Side-chain swaps in a minibinder for ribosome-binding factor A

The target is ribosome-binding factor A from Pseudomonadota.

Target sequence: MKKSANRATRMADQIQKDIMAILRAKVKDPRISWVTVNDVEVTNDYSLAKIYYSVLQTEQRDGIAKALESAKGFIRSELSKGLTTYTVPQLKFIFDESLERGSHILSLISKVADEYGEESETENKDVDEKNSQ

Starting minibinder: DRELKQAILRILRRLYRRAANYNSFLKVLYAEHGGKDPAGKAKIAETGQFMVDTAKAIRKVERLP

Predicted complex (target, then binder):
């Protein structure tokens, strides 16, 4: 079995392709027109699909979250029609905070990257050597 | 270390992908409303700058040993 992660990725891609059409065409809540799905991740056991979404205006966030939770079963049923597996994952709608926290996230990652490079550089001089063997 | 590098790259590429999808959504939505909303233009520019910064971070991490 060399393609397990590939299958989860294909399922996530299929859900991402289908979910916006379902939200636009089949869910009758007008608040849904102000939502977009940025990313879908499926767990390796195919039991859960994490659906990351963003809203146009922050004040709409709570209402949209309620609309998505209310329609979750319907959305899952519609998604199952496009899936070829005999298991259909449960859905979890997650507000995508990466765009609101982006500069902090990039700063943390850049700092870790700098520390990794700095660690390699500083080992040349006065670093304790007893660990090498 | 290679595992850490690849984990960081996965996070960065995910961030870029999410921002790109959102930016495309914003462009479509605000273009349909005449494209003259100053708040919409600012949000598009902000998301675009975040994408640029993320791409720079990806290149920086890719160059690490």
């Amino acid at each position: 079995m060399k393609k397990s992660a590939n299958r989860a990725t294909r399922m996530a891609d299929q859900i991402q392709k289908d979910i916006m059409a379902i939200l636009r065409a089949k869910v009758k809540d007008p608040r849904i027109s102000w939502v977009t799905v940025n990313d879908v991740e499926v767990t390796n056991d195919y039991s859960l699909a994490k659906i990351y979404y963003s809203v146009l205006q922050t004040e709409q966030r709570d209402g949209i979250a309620k609309a998505l939770e209310s329609a979750k079963g319907f959305i899952r049923s519609e998604l199952s029609k496009g899936l070829t597996t005999y298991t259909v994952p449960q859905l979890k709608f997650i507000f995508d905070e990466s765009l609101e926290r982006g500069s902090h996230i990039l700063s943390l990652i850049s700092k870790v990257a700098d520390e990794y490079g700095e660690e390699s550089e500083t080992e040349n001089k006065d670093v304790d050597e007893k660990n090498s063997q | 270390d290679r595992e850490l590098k690849q984990a960081i790259l996965r996070i960065l590429r995910r961030l870029y992908r999410r921002a790109a999808n959102y930016n495309s959504f914003l462009k479509v939505l605000y273009a349909e409303h005449g494209g003259k909303d100053p708040a919409g233009k600012a949000k598009i520019a902000e998301t675009g700058q975040f994408m640029v910064d993320t791409a720079k971070a990806i290149r920086k991490v890719e160059r690490l040993p």

All structures and outcomes described here are computed predictions, and none has been measured in the lab.

Q: The binder's L64 lies in the loop at the end of its chain, resting against target A113 and Y116. What does the swap L64Y do?

A: Predicted binding is about the same, so the starting design remains the parent sequence, the best so far and the base for the next candidate. The tyrosine keeps target Y116 and trades A113 for G117. Contacts appear early in the binder's first helix while others fade at its L15 and T54, so gains and losses may cancel.

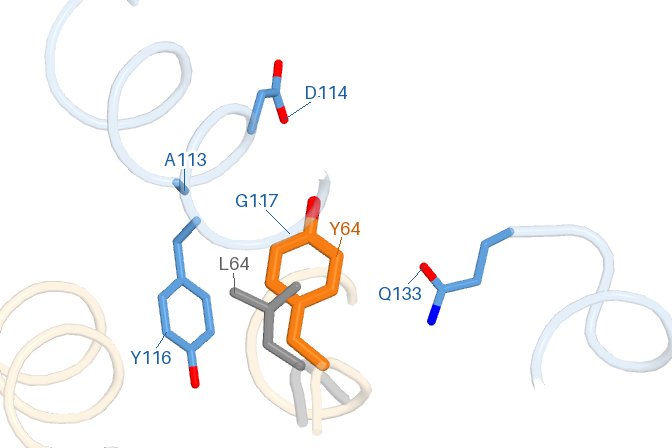
L64Y beside target A113, Y116 and G117, with the old side chain in gray, the new one in orange and target residues in blue. In every panel, a dashed line is a polar contact in that particular model; the text counts only contacts that most of the models share.

Q: At the binder's tip, D1 only grazes target Y116, while F50 in the second helix lies against target L99, G102 and L106. How does D1S + F50L fare?

A: Predicted binding is stronger, and this candidate becomes the parent sequence. S1 stays on the fringe, and L50 keeps only the contact with target G102. Binder I8 gains target V112 and A113, while binder T54 loses target L106. A smaller side chain at position 50 may let the helices settle differently, but neither swap is tested alone, so neither can take the credit.

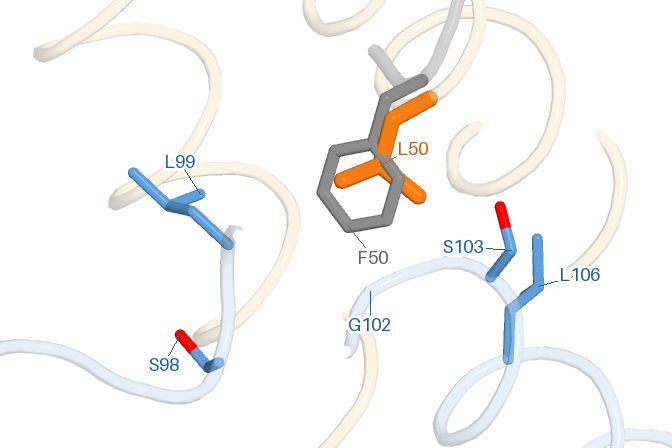
F50L with target L99, G102 and L106.

Q: R18, in the binder's first helix, packs against target N38, D39 and Y52 and forms salt bridges with D39, E41 and D96. Binder L50 touches target G102. What comes of R18M + L50A?

A: This candidate is predicted to bind far more weakly and is set aside. It has no reliable placement on the target, so its contacts cannot be read. Methionine cannot pair with acidic side chains as arginine does, which is a plausible cause, though shortening L50 may contribute.

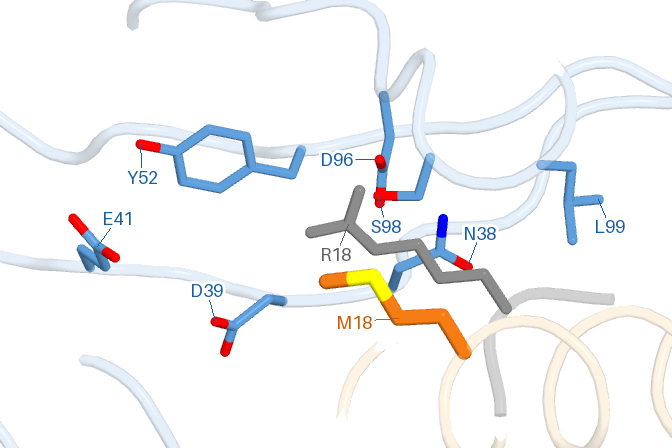
R18M with target D39, E41, Y52 and D96.

Q: In the binder's second helix, A57 is only just within reach of target L106 and S110. Does A57T make a difference?

A: Hardly any in predicted binding, and the parent sequence stays. The larger threonine meets target L106 and I109, and binder L15, L50 and T54 also reach L106. However, binder I8 and I11 lose packing, which suggests that contact is redistributed along the target helix without a net benefit.

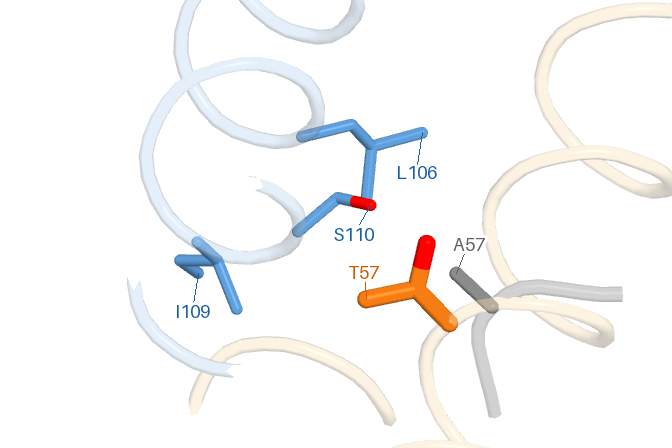
A57T near target L106, I109 and S110.

Q: On the binder's first helix, L15 touches target S98, and N21 sits against target N38 and hydrogen-bonds to its backbone. What follows from L15H + N21D?

A: Weaker predicted binding follows, and neither swap is kept. The modelled complex is too uncertain to show new contacts. Histidine brings polarity to a hydrophobic position, while aspartate lacks asparagine's hydrogen-bond donor and adds negative charge near the target's acidic patch. Either or both could be responsible.

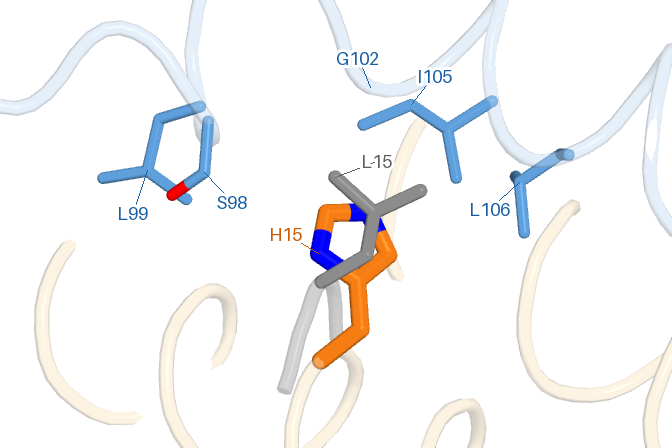
L15H among target S98, G102, I105 and L106.

Q: In the parent sequence, L64 of the binder's end loop now contacts just target Y116. How does L64M compare?

A: The two are roughly level in predicted binding, so leucine stays. Methionine touches target A113 as well as Y116, and some packing is gained elsewhere, but binder I8 loses target V112 and binder P65 loses its backbone hydrogen bond to target Y116. With tyrosine also tolerated, position 64 seems to accept various large side chains.

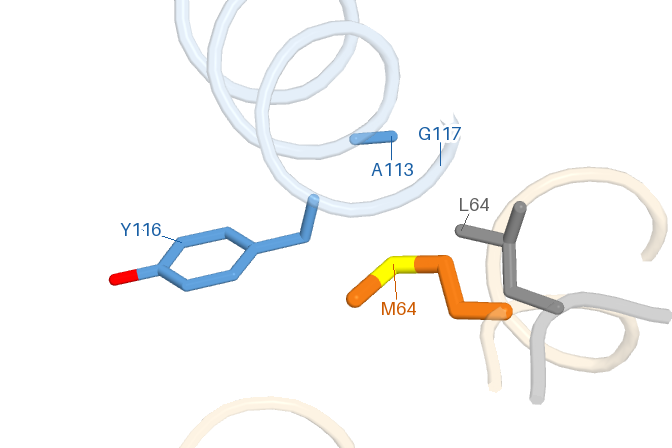
L64M next to target A113, Y116 and G117.

Q: Binder R18 reaches from the first helix to the acidic target residues D39, E41 and D96. What happens with R18G alone?

A: Predicted binding weakens, and the parent sequence keeps its arginine. No dependable bound arrangement emerges. Glycine has no side chain for salt bridges or packing and tends to loosen helices, and both effects may count here.

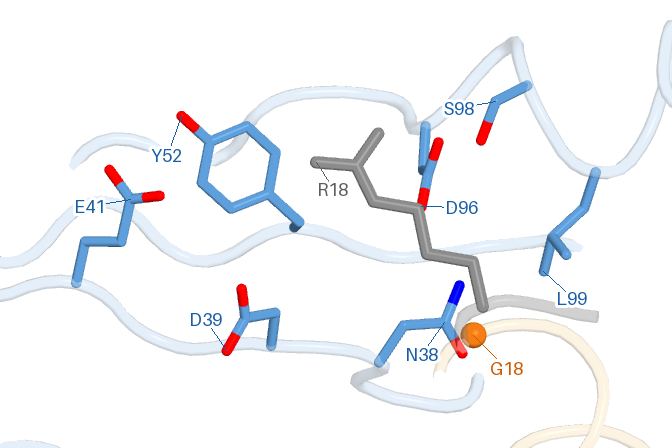
R18G with target N38, D39, E41 and D96.

Q: Early in the binder's first helix, I8 nestles against I109, V112 and A113 on a target helix. What is the effect of I8M?

A: Predicted binding is far stronger, making this the new parent sequence. M8 touches the same target residues, so its list of partners does not explain the gain. Elsewhere, binder L15 and T54 pick up target L106, and binder K60 hydrogen-bonds to target S110. Perhaps the flexible, unbranched methionine lets the helices fit together more closely.

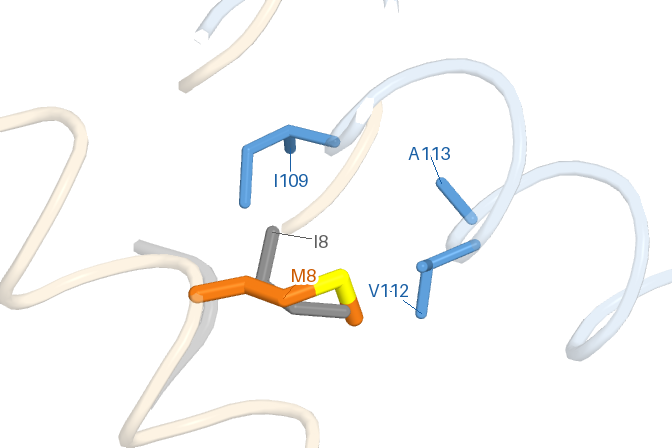
I8M against target I109, V112 and A113.

Q: One turn along that binder helix, I11 also leans on target I109. Where does I11N lead?

A: It leads to much weaker predicted binding, and the swap is dropped. Asparagine scarcely reaches target I109. The likely cost is the loss of hydrophobic cover there, since a polar amide is a poor partner for an isoleucine side chain.

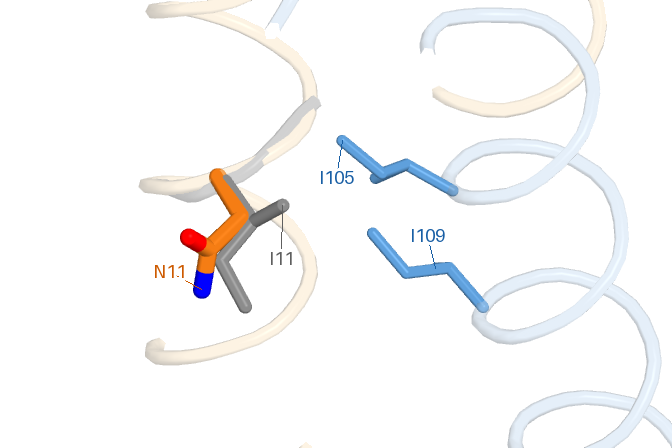
I11N beside target I105 and I109.

Q: Y22, in the binder's first helix, contacts target T36, S54 and L99 and hydrogen-bonds to the backbone of target V55. How does Y22A turn out?

A: The candidate has stronger predicted binding and takes over as the parent sequence. Alanine merely brushes target T36, N38 and L99. Farther along the helix, though, binder F25 gains target M20 and binder L26 gains target W34 and T36, while binder L29 lets go of target L56. Despite its own contacts, the bulky tyrosine may have kept its neighbours from settling onto the target.

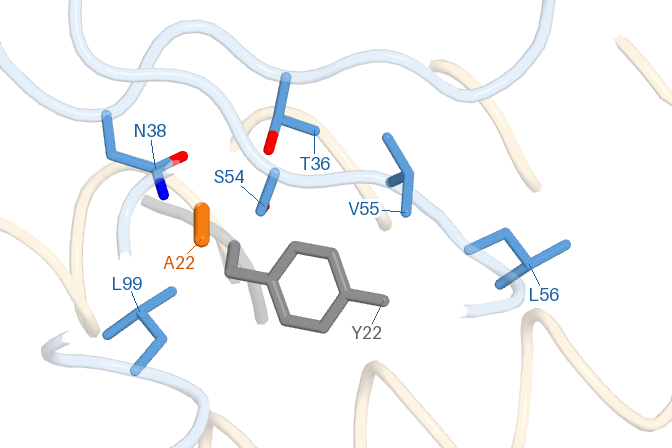
Y22A with target T36, S54, V55 and L99.

Q: H33, near the end of the binder's first helix, lies against W34 in a target loop. What does H33Y bring?

A: Predicted binding is essentially unchanged, and histidine is retained. Tyrosine rests on the same tryptophan, so either ring appears to serve.

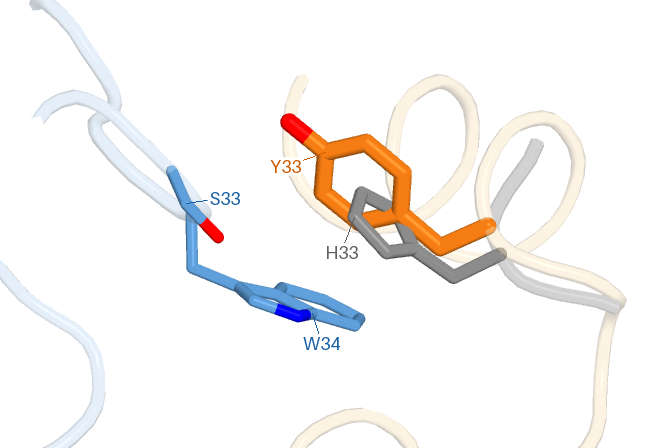
H33Y beside target S33 and W34.

Q: Binder L12 is another first-helix residue in contact with target I109. How does L12Y do?

A: It about matches the parent sequence in predicted binding and is not carried forward. Tyrosine keeps target I109, adds L106 and hydrogen-bonds to the backbone of S110. Meanwhile, binder K60 loses its own hydrogen bond to S110, and binder P65 shifts its packing from target Y116 to S120. The new interactions may simply replace old ones.

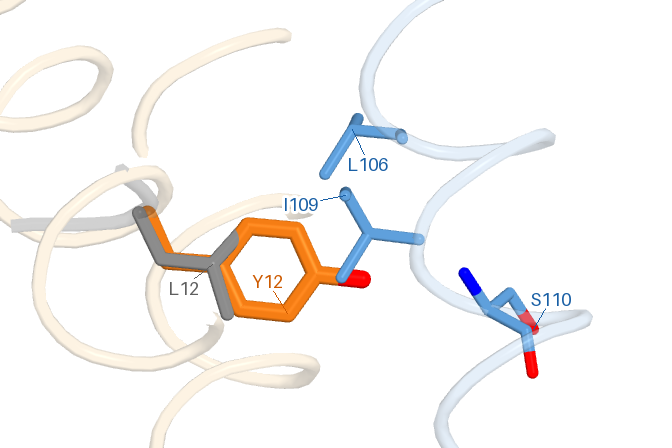
L12Y with target L106, I109 and S110.

Q: With A22 now a turn away, binder R18 still pairs with target D39, E41 and D96. What is the result of R18P?

A: Binding is predicted to be weaker, so the parent sequence stands. Proline makes only glancing contact with target N38, D96, S98 and L99, and the salt bridges vanish. Binder F25 gains target V37, but binder T54 and P65 lose packing. The missing charge probably matters, and proline may also distort the helix.

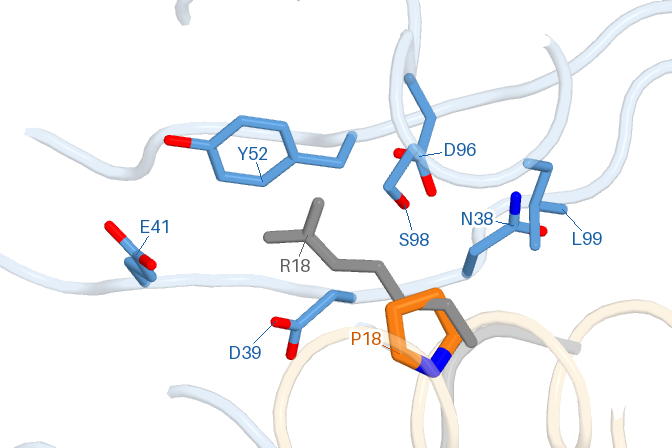
R18P near target N38, D96, S98 and L99.

Q: The binder's terminal residue, P65, touches target Y116 and hydrogen-bonds to it through the backbone. What does P65A change?

A: Predicted binding barely moves, and proline stays. Alanine gives up the packing but preserves the backbone hydrogen bond, suggesting that the proline ring contributes little.

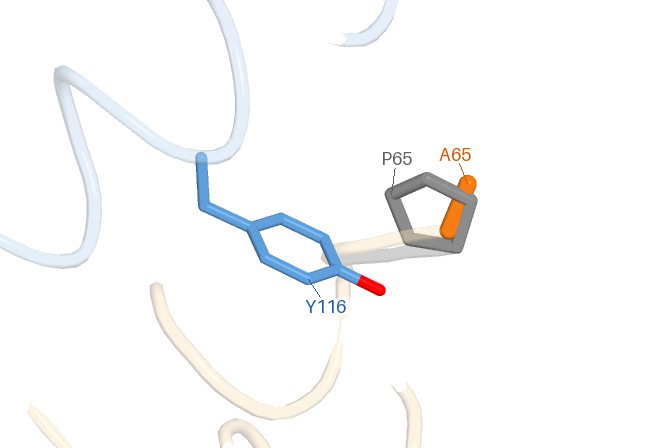
P65A next to target Y116.

Q: Besides forming salt bridges, R18 in the binder's first helix lies against target N38, D39 and Y52. How does R18Y fare?

A: Predicted binding is far weaker, and the candidate is discarded. Tyrosine contacts target N38, D39, D96 and L99 and even hydrogen-bonds to D39, but it forms no salt bridge. Every replacement tried here removes the positive charge, so filling the space seems no substitute for complementing the acids.

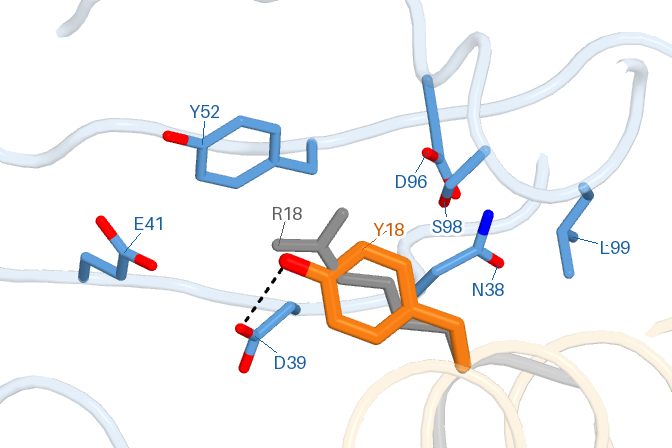
R18Y among target N38, D39, E41, D96 and L99.

Q: Binder L12 in the first helix meets target I109, and binder K43 in the second meets L56 in a target loop. What happens with L12N + K43Y?

A: The pair makes predicted binding much weaker and is not adopted. Y43 still touches target L56, whereas N12 only skims target L106 and I109. Binder I11, L15 and P65 also lose packing against target I109, I105 and Y116, respectively. The resemblance to I11N points toward L12N, but a cost from K43Y cannot be excluded.

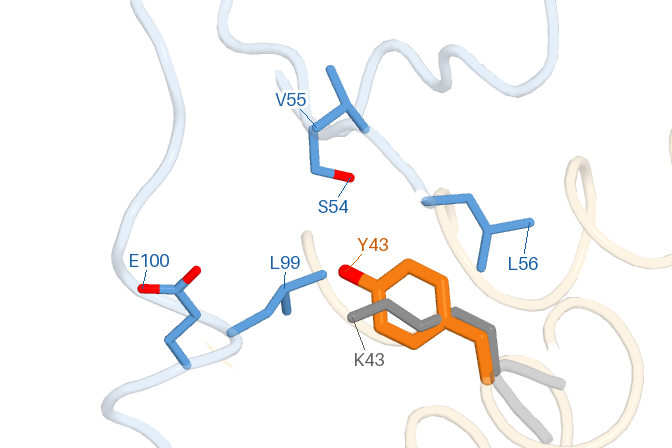
K43Y with target S54, V55 and L56.

The best design overall carries D1S + I8M + Y22A + F50L. Its predicted binding is far stronger than that of the starting design, and its interface is modelled with confidence.

Final sequence: SRELKQAMLRILRRLYRRAANANSFLKVLYAEHGGKDPAGKAKIAETGQLMVDTAKAIRKVERLP

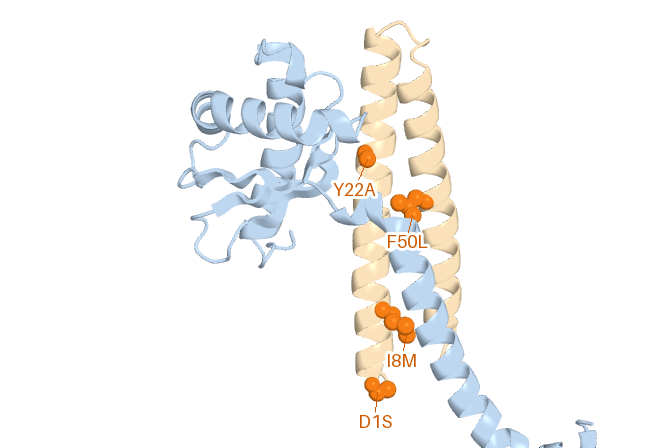
The whole final complex, with the target in pale blue, the binder in pale orange and the side chains that differ from the start as orange spheres.

The predictions favor a binder whose first helix matches both a hydrophobic and an acidic surface. Against the target helix bearing I105, L106, I109, V112 and A113, they favor nonpolar side chains at binder positions 8, 11, 12 and 15, with methionine preferred to isoleucine at 8 and tyrosine tolerated at 12. Against target D39, E41 and D96, they favor arginine at 18. It is flanked in the model by binder R17, which pairs with target D39, and binder N21, which hydrogen-bonds to the backbone of target N38.

A small side chain is favored at binder position 22, where it may help binder F25 and L26 reach target M20, W34 and T36. Leucine at binder position 50 is supported only together with D1S, and the swaps tried at 33, 57, 64 and 65 make little predicted difference. The clearest things to avoid are removing the arginine at 18 and placing a small polar residue at 11. Polar swaps at 12 and 15 and an acid at 21 also look unfavorable, though that evidence comes only from paired swaps.